Student: The target is a YolD-like protein from Bacillaceae, and the binder is a 67-residue minibinder with two helices.

Target: MIRDRGTKKWTASFMMPEHIRELKKMMNEANKQPRPVLDEMEIEEMERLLQKSLMQGTLLQVTTWKGGFFNKKVCQVVQIDLVAKTIAFQDELQSKFKTPYFNITSVTEMNSY

Starting binder: SPEERRILEAIHEILGDIIIPLYEMIIYYRKHGGGSSEAEEMIATLKAILRVVKAAADEVERMIEAQ

Predicted structure:
């Protein structure tokens, strides 16, 4: 008695080029970190520290998010542009950078021990 | 590649973890060094190290953005 083996298919469809492209896209998206959602208290504390740094030159640890990548820098605020909605920073090595408010996701004060 | 990006991000995180204590030490010697020549030499040494580490971190950042 011969069993029918034709109903289960071992197909190459799992490895079709378009499926491979879809899998790579999903893996790329999985490797990118989502932007954290900030509550109102977190935003208010960040604003407080940024203003303190502008007024007093306080060194901050600033975390930015762009394109799924977090970037951490130590810097002080040199300008807050309310119209452009950007903040200009300067570090100890006199390197300057400017970033939109949206890209800033965390601000903490540097420890002074 | 996704694997290369993951490795580069890990390296970037490690470099950032080195940068933080370098800054903490600079702040310490500014606050407690009393303006001594020894404290100023230590600060200059720390800034020279910081320059190298920051340059490496900046290069890794560019490599990540090229992914």

Where do they meet?

Tutor: The target's site spans strand residues, including Phe69 through Val74, and loops holding Glu92, Leu93 and Tyr113. Every structure and outcome here is computed rather than measured. Each variant edits the binder and is compared with the running best.

Student: What does A57R do? Ala57, in helix 2, has no steady target contact.

Tutor: It is predicted to bind worse, so the start remains the running best. Arg57 hydrogen bonds to target Asn71 and the Lys72 backbone. However, binder Arg5 loses its bond to the target's Gly67 backbone, and binder Glu61 its salt bridge to target Lys73. Those losses may outweigh the gains.

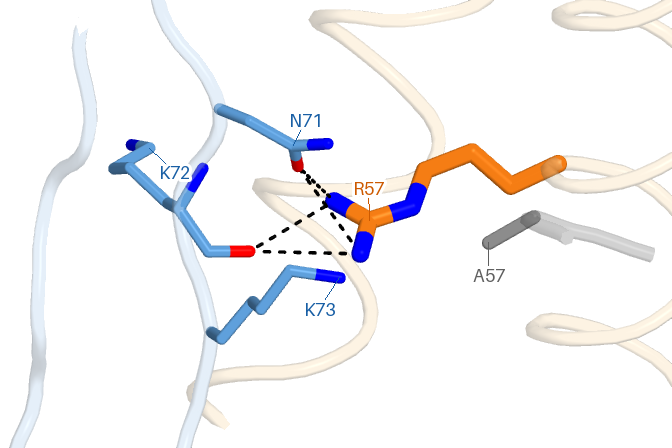
A57R near target Asn71, Lys72 and Lys73, with the old side chain gray, the new one orange and target residues blue. In every panel, a dashed line is a polar contact in that particular model; the description keeps to bonds found in a majority of the models.

Student: And H12N+E24D, both in helix 1? His12 rests against target Phe69 and Asn71, while Glu24 grazes target Met110, Asn111 and Tyr113.

Tutor: The predicted effect is positive, and both edits carry forward. Asn12 keeps the Phe69 contact and hydrogen bonds to the target's Asn71 and Phe70 backbone. Asp24 bonds to target Asn111 and leans on Tyr113. Compact polar groups may fit these spots better, though neither edit can be credited alone.

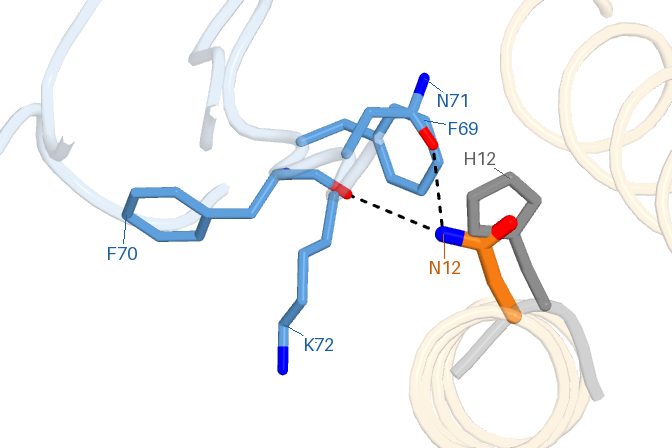
H12N with target Phe69, Phe70, Asn71 and Lys72.

Student: How about I26M? Ile26, in helix 1, makes no lasting contact with the target.

Tutor: It is expected to help and joins the running best. Met26 only brushes target Glu92. Elsewhere, binder Lys47 gains contact with target Leu93, and binder Arg5 with the like-charged target Lys32. A small shift in fit is possible, but the contacts offer no clear explanation.

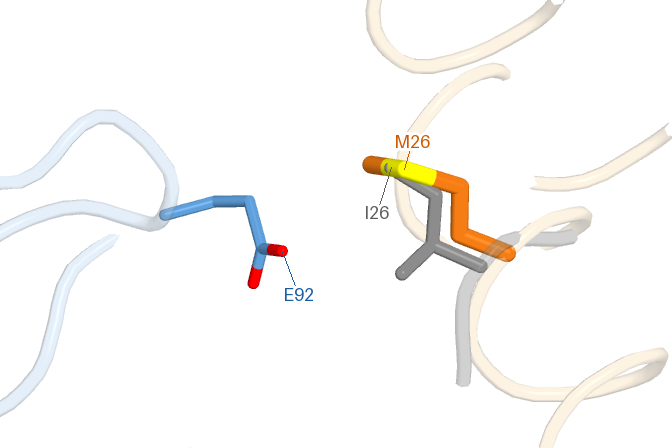
I26M beside target Glu92.

Student: What about Y23N+K47R? Tyr23, in helix 1, lies against target Val74 and Glu92 and bonds to the Glu92 backbone. Lys47, in helix 2, touches target Leu93 and forms a salt bridge with Glu92.

Tutor: The pair is computed to be strongly unfavorable and is dropped. No reliable pose emerges. Arginine preserves the charge, whereas asparagine gives up a large ring, so I suspect position 23, though the edits are not separated.

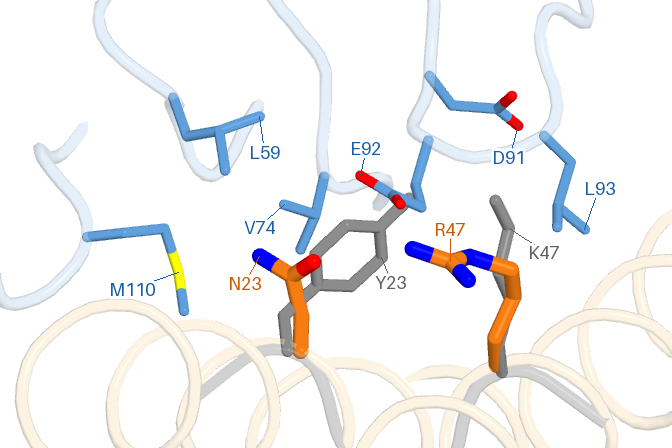
Y23N+K47R overlaid on the earlier pose, near target Val74, Glu92 and Leu93.

Student: What does A57R do on the current running best, where Ala57 still has no steady partner?

Tutor: Here it is expected to hurt badly and is not kept. Arg57 again bonds to target Asn71 and the Lys72 backbone. Binder Glu3 gains contact with target Met27, but binder Arg5 loses target Gly67 and Lys32. The cost may depend on how the rest of the binder settles.

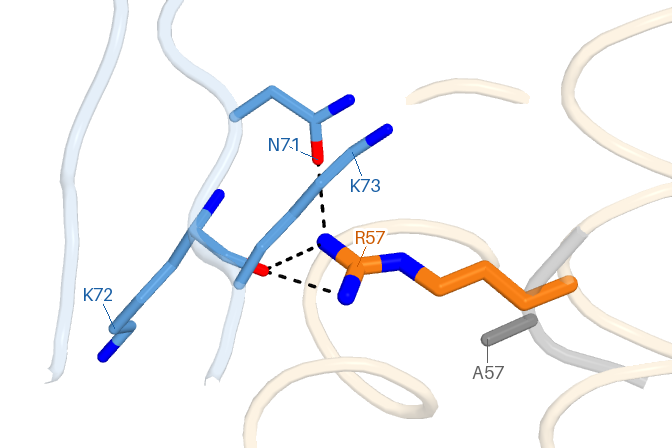
A57R among target Asn71, Lys72 and Lys73.

Student: And D24W+R30N, in helix 1? Asp24 hydrogen bonds to target Asn111 and Tyr113, and Arg30 pairs with target Glu92.

Tutor: The predicted effect is strongly negative, so both are discarded. The binder cannot be placed with confidence. Tryptophan may crowd the target's tail, and neutral asparagine cannot replace a salt bridge. Either could be responsible.

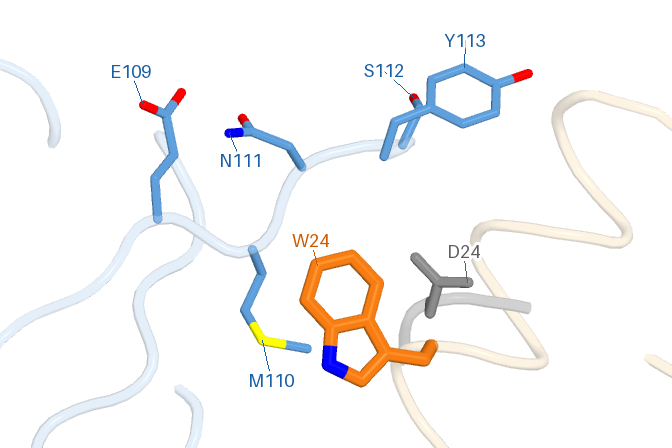
D24W by target Met110, Asn111, Ser112 and Tyr113.

Student: What about Y23W alone? Tyr23 still contacts target Val74 and Glu92, including that backbone bond.

Tutor: It is predicted to bind far worse, and tyrosine stays. The pose becomes uncertain. An aromatic ring alone seems insufficient: tryptophan is bulkier and lacks the hydroxyl that presumably makes the bond.

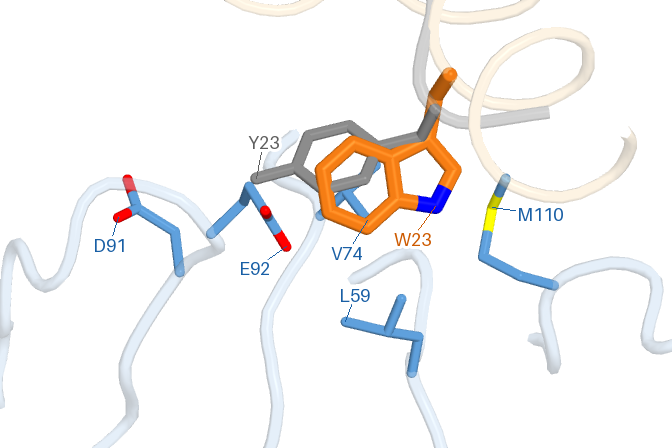
Y23W laid onto the earlier pose, with target Leu59, Val74 and Glu92.

Student: How does P21A+K31Q+A57R+I64V fare? Pro21, in helix 1, and Ala57 lack steady contacts. Lys31 touches target Tyr113 and bonds to the Ser112 and Tyr113 backbones. Ile64, in helix 2, meets target Phe69.

Tutor: The combination is computed to be favorable, and all four enter the running best. Ala21 stays clear of the target, Gln31 holds on to target Tyr113, Arg57 bonds to the target's Lys72 backbone, and Val64 still meets Phe69. Binder His32 also reaches target Tyr113, while binder Asn12 loses its Phe70 bond. Removing a proline may steady helix 1, but no edit is isolated. Arg57, unfavorable alone, is at least tolerated in this company.

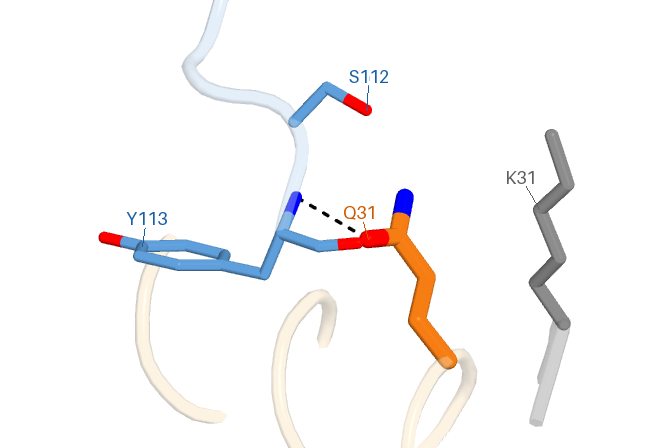
K31Q next to target Ser112 and Tyr113.

Student: And E61I? Glu61, in helix 2, bonds to target Asn71 and forms a salt bridge with Lys73.

Tutor: Expect it to hurt considerably, so Glu61 remains. Ile61 lies against target Phe69 and Asn71 but can make neither polar interaction. Nonpolar contact seems a poor substitute beside that lysine.

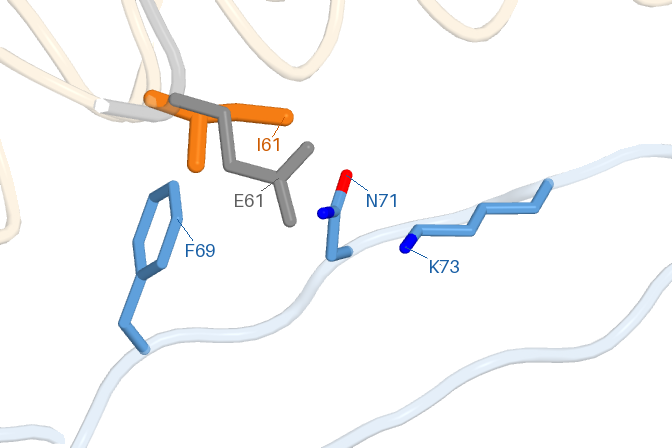
E61I with target Phe69, Asn71 and Lys73.

Student: What about E9S+N12Q+L50A+K54E? In helix 1, Glu9 and Asn12 touch target Phe69, and Asn12 bonds to Asn71. In helix 2, Leu50 and Lys54 flank target Leu93, and Lys54 also pairs with target Asp91 and bonds to Ser95.

Tutor: This variant is predicted to bind much worse and is set aside. It has no dependable pose. Glu54 might repel target Asp91, and alanine would cover less of Leu93, but the blame cannot be divided.

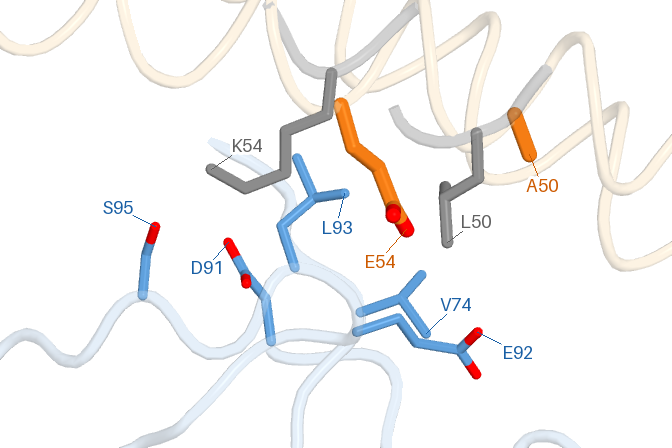
K54E+L50A near target Asp91, Leu93 and Ser95.

Student: And E3A+E9L+E13D+L50K? In helix 1, Glu3 has no steady partner, Glu9 touches target Phe69 and Glu13 skims target Lys72. Leu50 sits against target Leu93.

Tutor: The predicted effect is heavily negative, and none is retained. The binder's placement is unresolved. Putting a charge against target Leu93 is one plausible cause among the four edits.

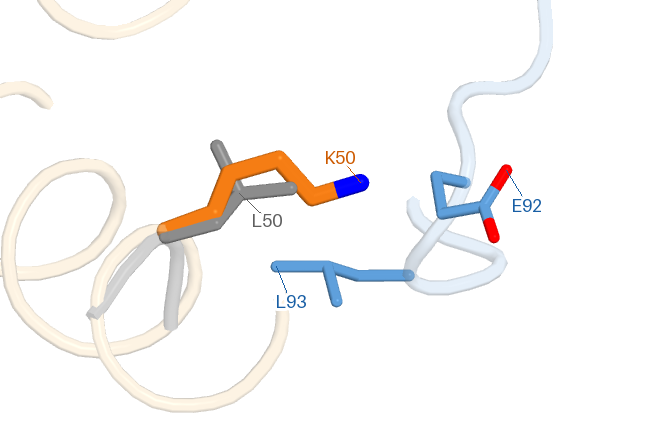
L50K superimposed on the earlier pose, near target Glu92 and Leu93.

Student: How about E13S+Y23M+D24Y+E61R? Glu13 skims target Lys72, and Tyr23 contacts target Leu59, Val74 and Glu92. Asp24 now only grazes target Met110, Asn111 and Tyr113, while Glu61 engages target Asn71 and Lys73.

Tutor: It is computed to be very unfavorable, leaving the running best unchanged. There is no trustworthy pose. Losing the tyrosine at 23 and placing arginine near target Lys73 are both suspects, since single edits at those positions also fare poorly.

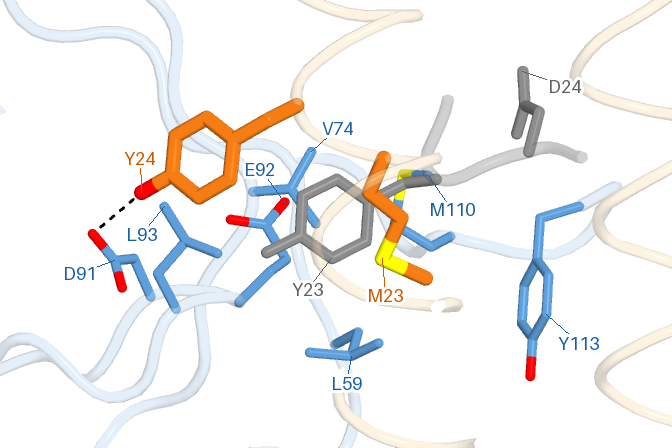
Y23M+D24Y with target Leu59, Val74, Glu92 and Tyr113.

Student: What does R6D+I20R do in helix 1? Arg6 lightly touches target Asn31, and Ile20 nestles against target Gln61 and Lys72.

Tutor: It is expected to hurt greatly and is rejected. The prediction settles on no convincing arrangement. Arg20 would bring a long, positive side chain close to target Lys72, though Asp6 may contribute too.

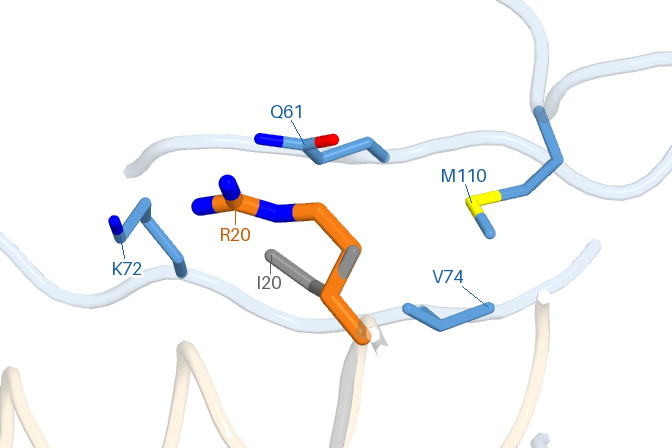
I20R overlaid on the earlier pose, with target Gln61, Lys72, Val74 and Met110.

Student: And D17N? Asp17, in helix 1, forms a salt bridge with target Lys72.

Tutor: That is predicted to bind better and becomes the running best. Asn17 has no steady target contact, so the contacts do not explain the gain. The salt bridge appears dispensable, perhaps because water competes for those charges.

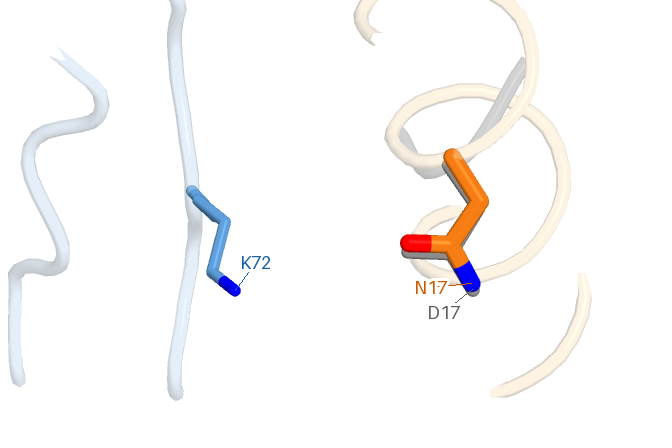
D17N beside target Lys72.

Student: What about R5M? Arg5, early in helix 1, hydrogen bonds to the target's Gly67 backbone.

Tutor: Its predicted effect is sharply negative, so Arg5 stays. Met5 touches target Phe69 instead, while binder Asn12 loses contact with that ring. Binder Asn17 gains a bond to target Lys72, apparently without compensating. Arginine's backbone bond may help anchor this end of the helix.

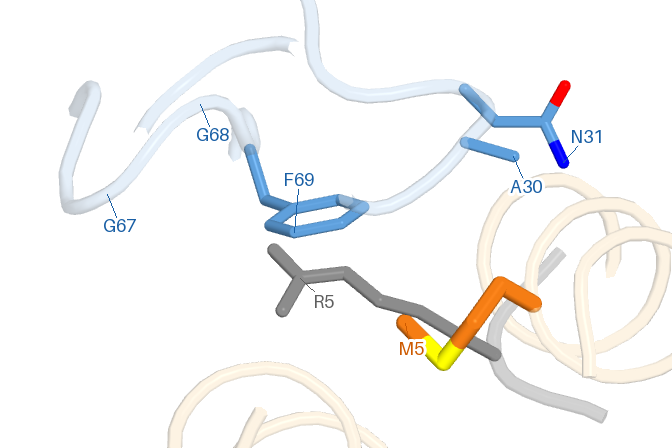
R5M near target Gly67, Gly68 and Phe69.

Student: And E61H+V64E? Glu61 still engages target Asn71 and Lys73, and Val64 rests on target Phe69.

Tutor: The pair is computed to be highly unfavorable and is not adopted. Its pose is too uncertain to read. Histidine removes the negative partner for target Lys73, and glutamate puts charge against a nonpolar ring. Both could matter.

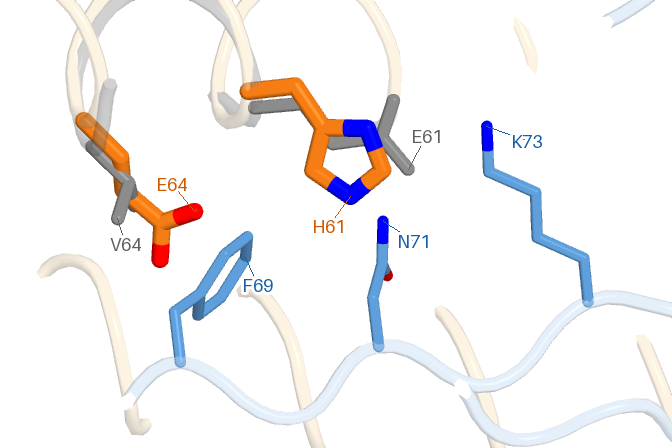
E61H+V64E placed on the earlier pose, with target Phe69, Asn71 and Lys73.

Student: How does E9D+K54Y fare? Glu9 touches target Phe69. Lys54 contacts target Leu93, pairs with Asp91 and bonds to Ser95.

Tutor: It is predicted to bind far worse, and neither edit is kept. Asp9 leaves Phe69 and bonds to target Gln33. Tyr54 still touches target Asp91 and Leu93 but loses both polar links. Binder Glu61 also loses its salt bridge, so several losses probably add up.

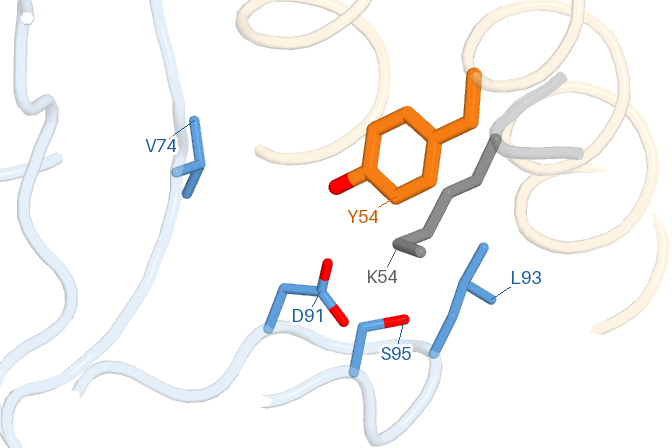
K54Y among target Val74, Asp91, Leu93 and Ser95.

Student: What about K47D? Lys47 currently lies against target Leu93.

Tutor: It is expected to hurt severely, so lysine remains. No credible pose results. Aspartate may be too short to cover target Leu93, and it brings negative charge near Glu92.

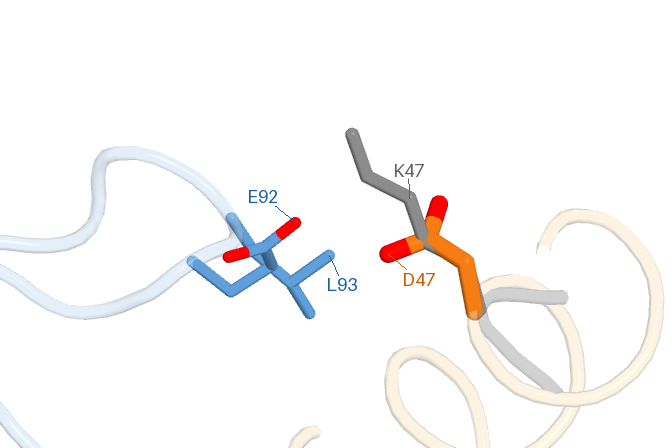
K47D laid over the earlier pose, beside target Glu92 and Leu93.

Student: Which design is best overall?

Tutor: The one carrying H12N+D17N+P21A+E24D+I26M+K31Q+A57R+I64V. It is predicted to bind far better than the start, with a confidently modelled interface.

Final binder: SPEERRILEAINEILGNIIIALYDMMIYYRQHGGGSSEAEEMIATLKAILRVVKAARDEVERMVEAQ

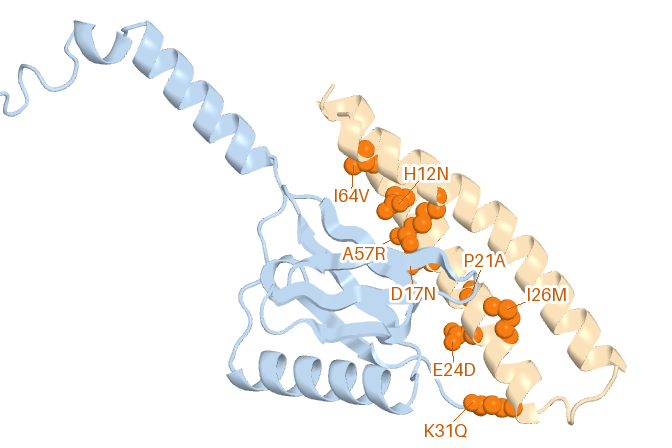
The final complex, with the target pale blue, the binder pale orange and side chains that differ from the start as orange spheres.

Student: So what does this target want from a binder?

Tutor: Single edits give the clearest evidence. The predictions favor binder Tyr23 against target Leu59, Val74 and Glu92, Arg5 reaching the target's Gly67 backbone, Glu61 pairing with target Lys73, and lysine at 47 beside target Leu93. At 17 they prefer neutral asparagine to aspartate, and at 26 methionine to isoleucine.

Combined edits suggest, less firmly, compact polar residues at binder positions 12 and 24, nonpolar ones at 20, 50 and 64, and positive ones at 30 and 54 for target Glu92 and Asp91. In the final model, binder Glu9 also touches target Phe69, while binder Ile27, Tyr28, Gln31 and His32 surround target Tyr113.

The predictions disfavor replacing Tyr23, swapping the polar anchors at 5 and 61 for nonpolar groups, and placing like charges near target Glu92 or Lys73. They also caution against counting on extra hydrogen bonds, since Arg57 adds them yet is favored only alongside other edits.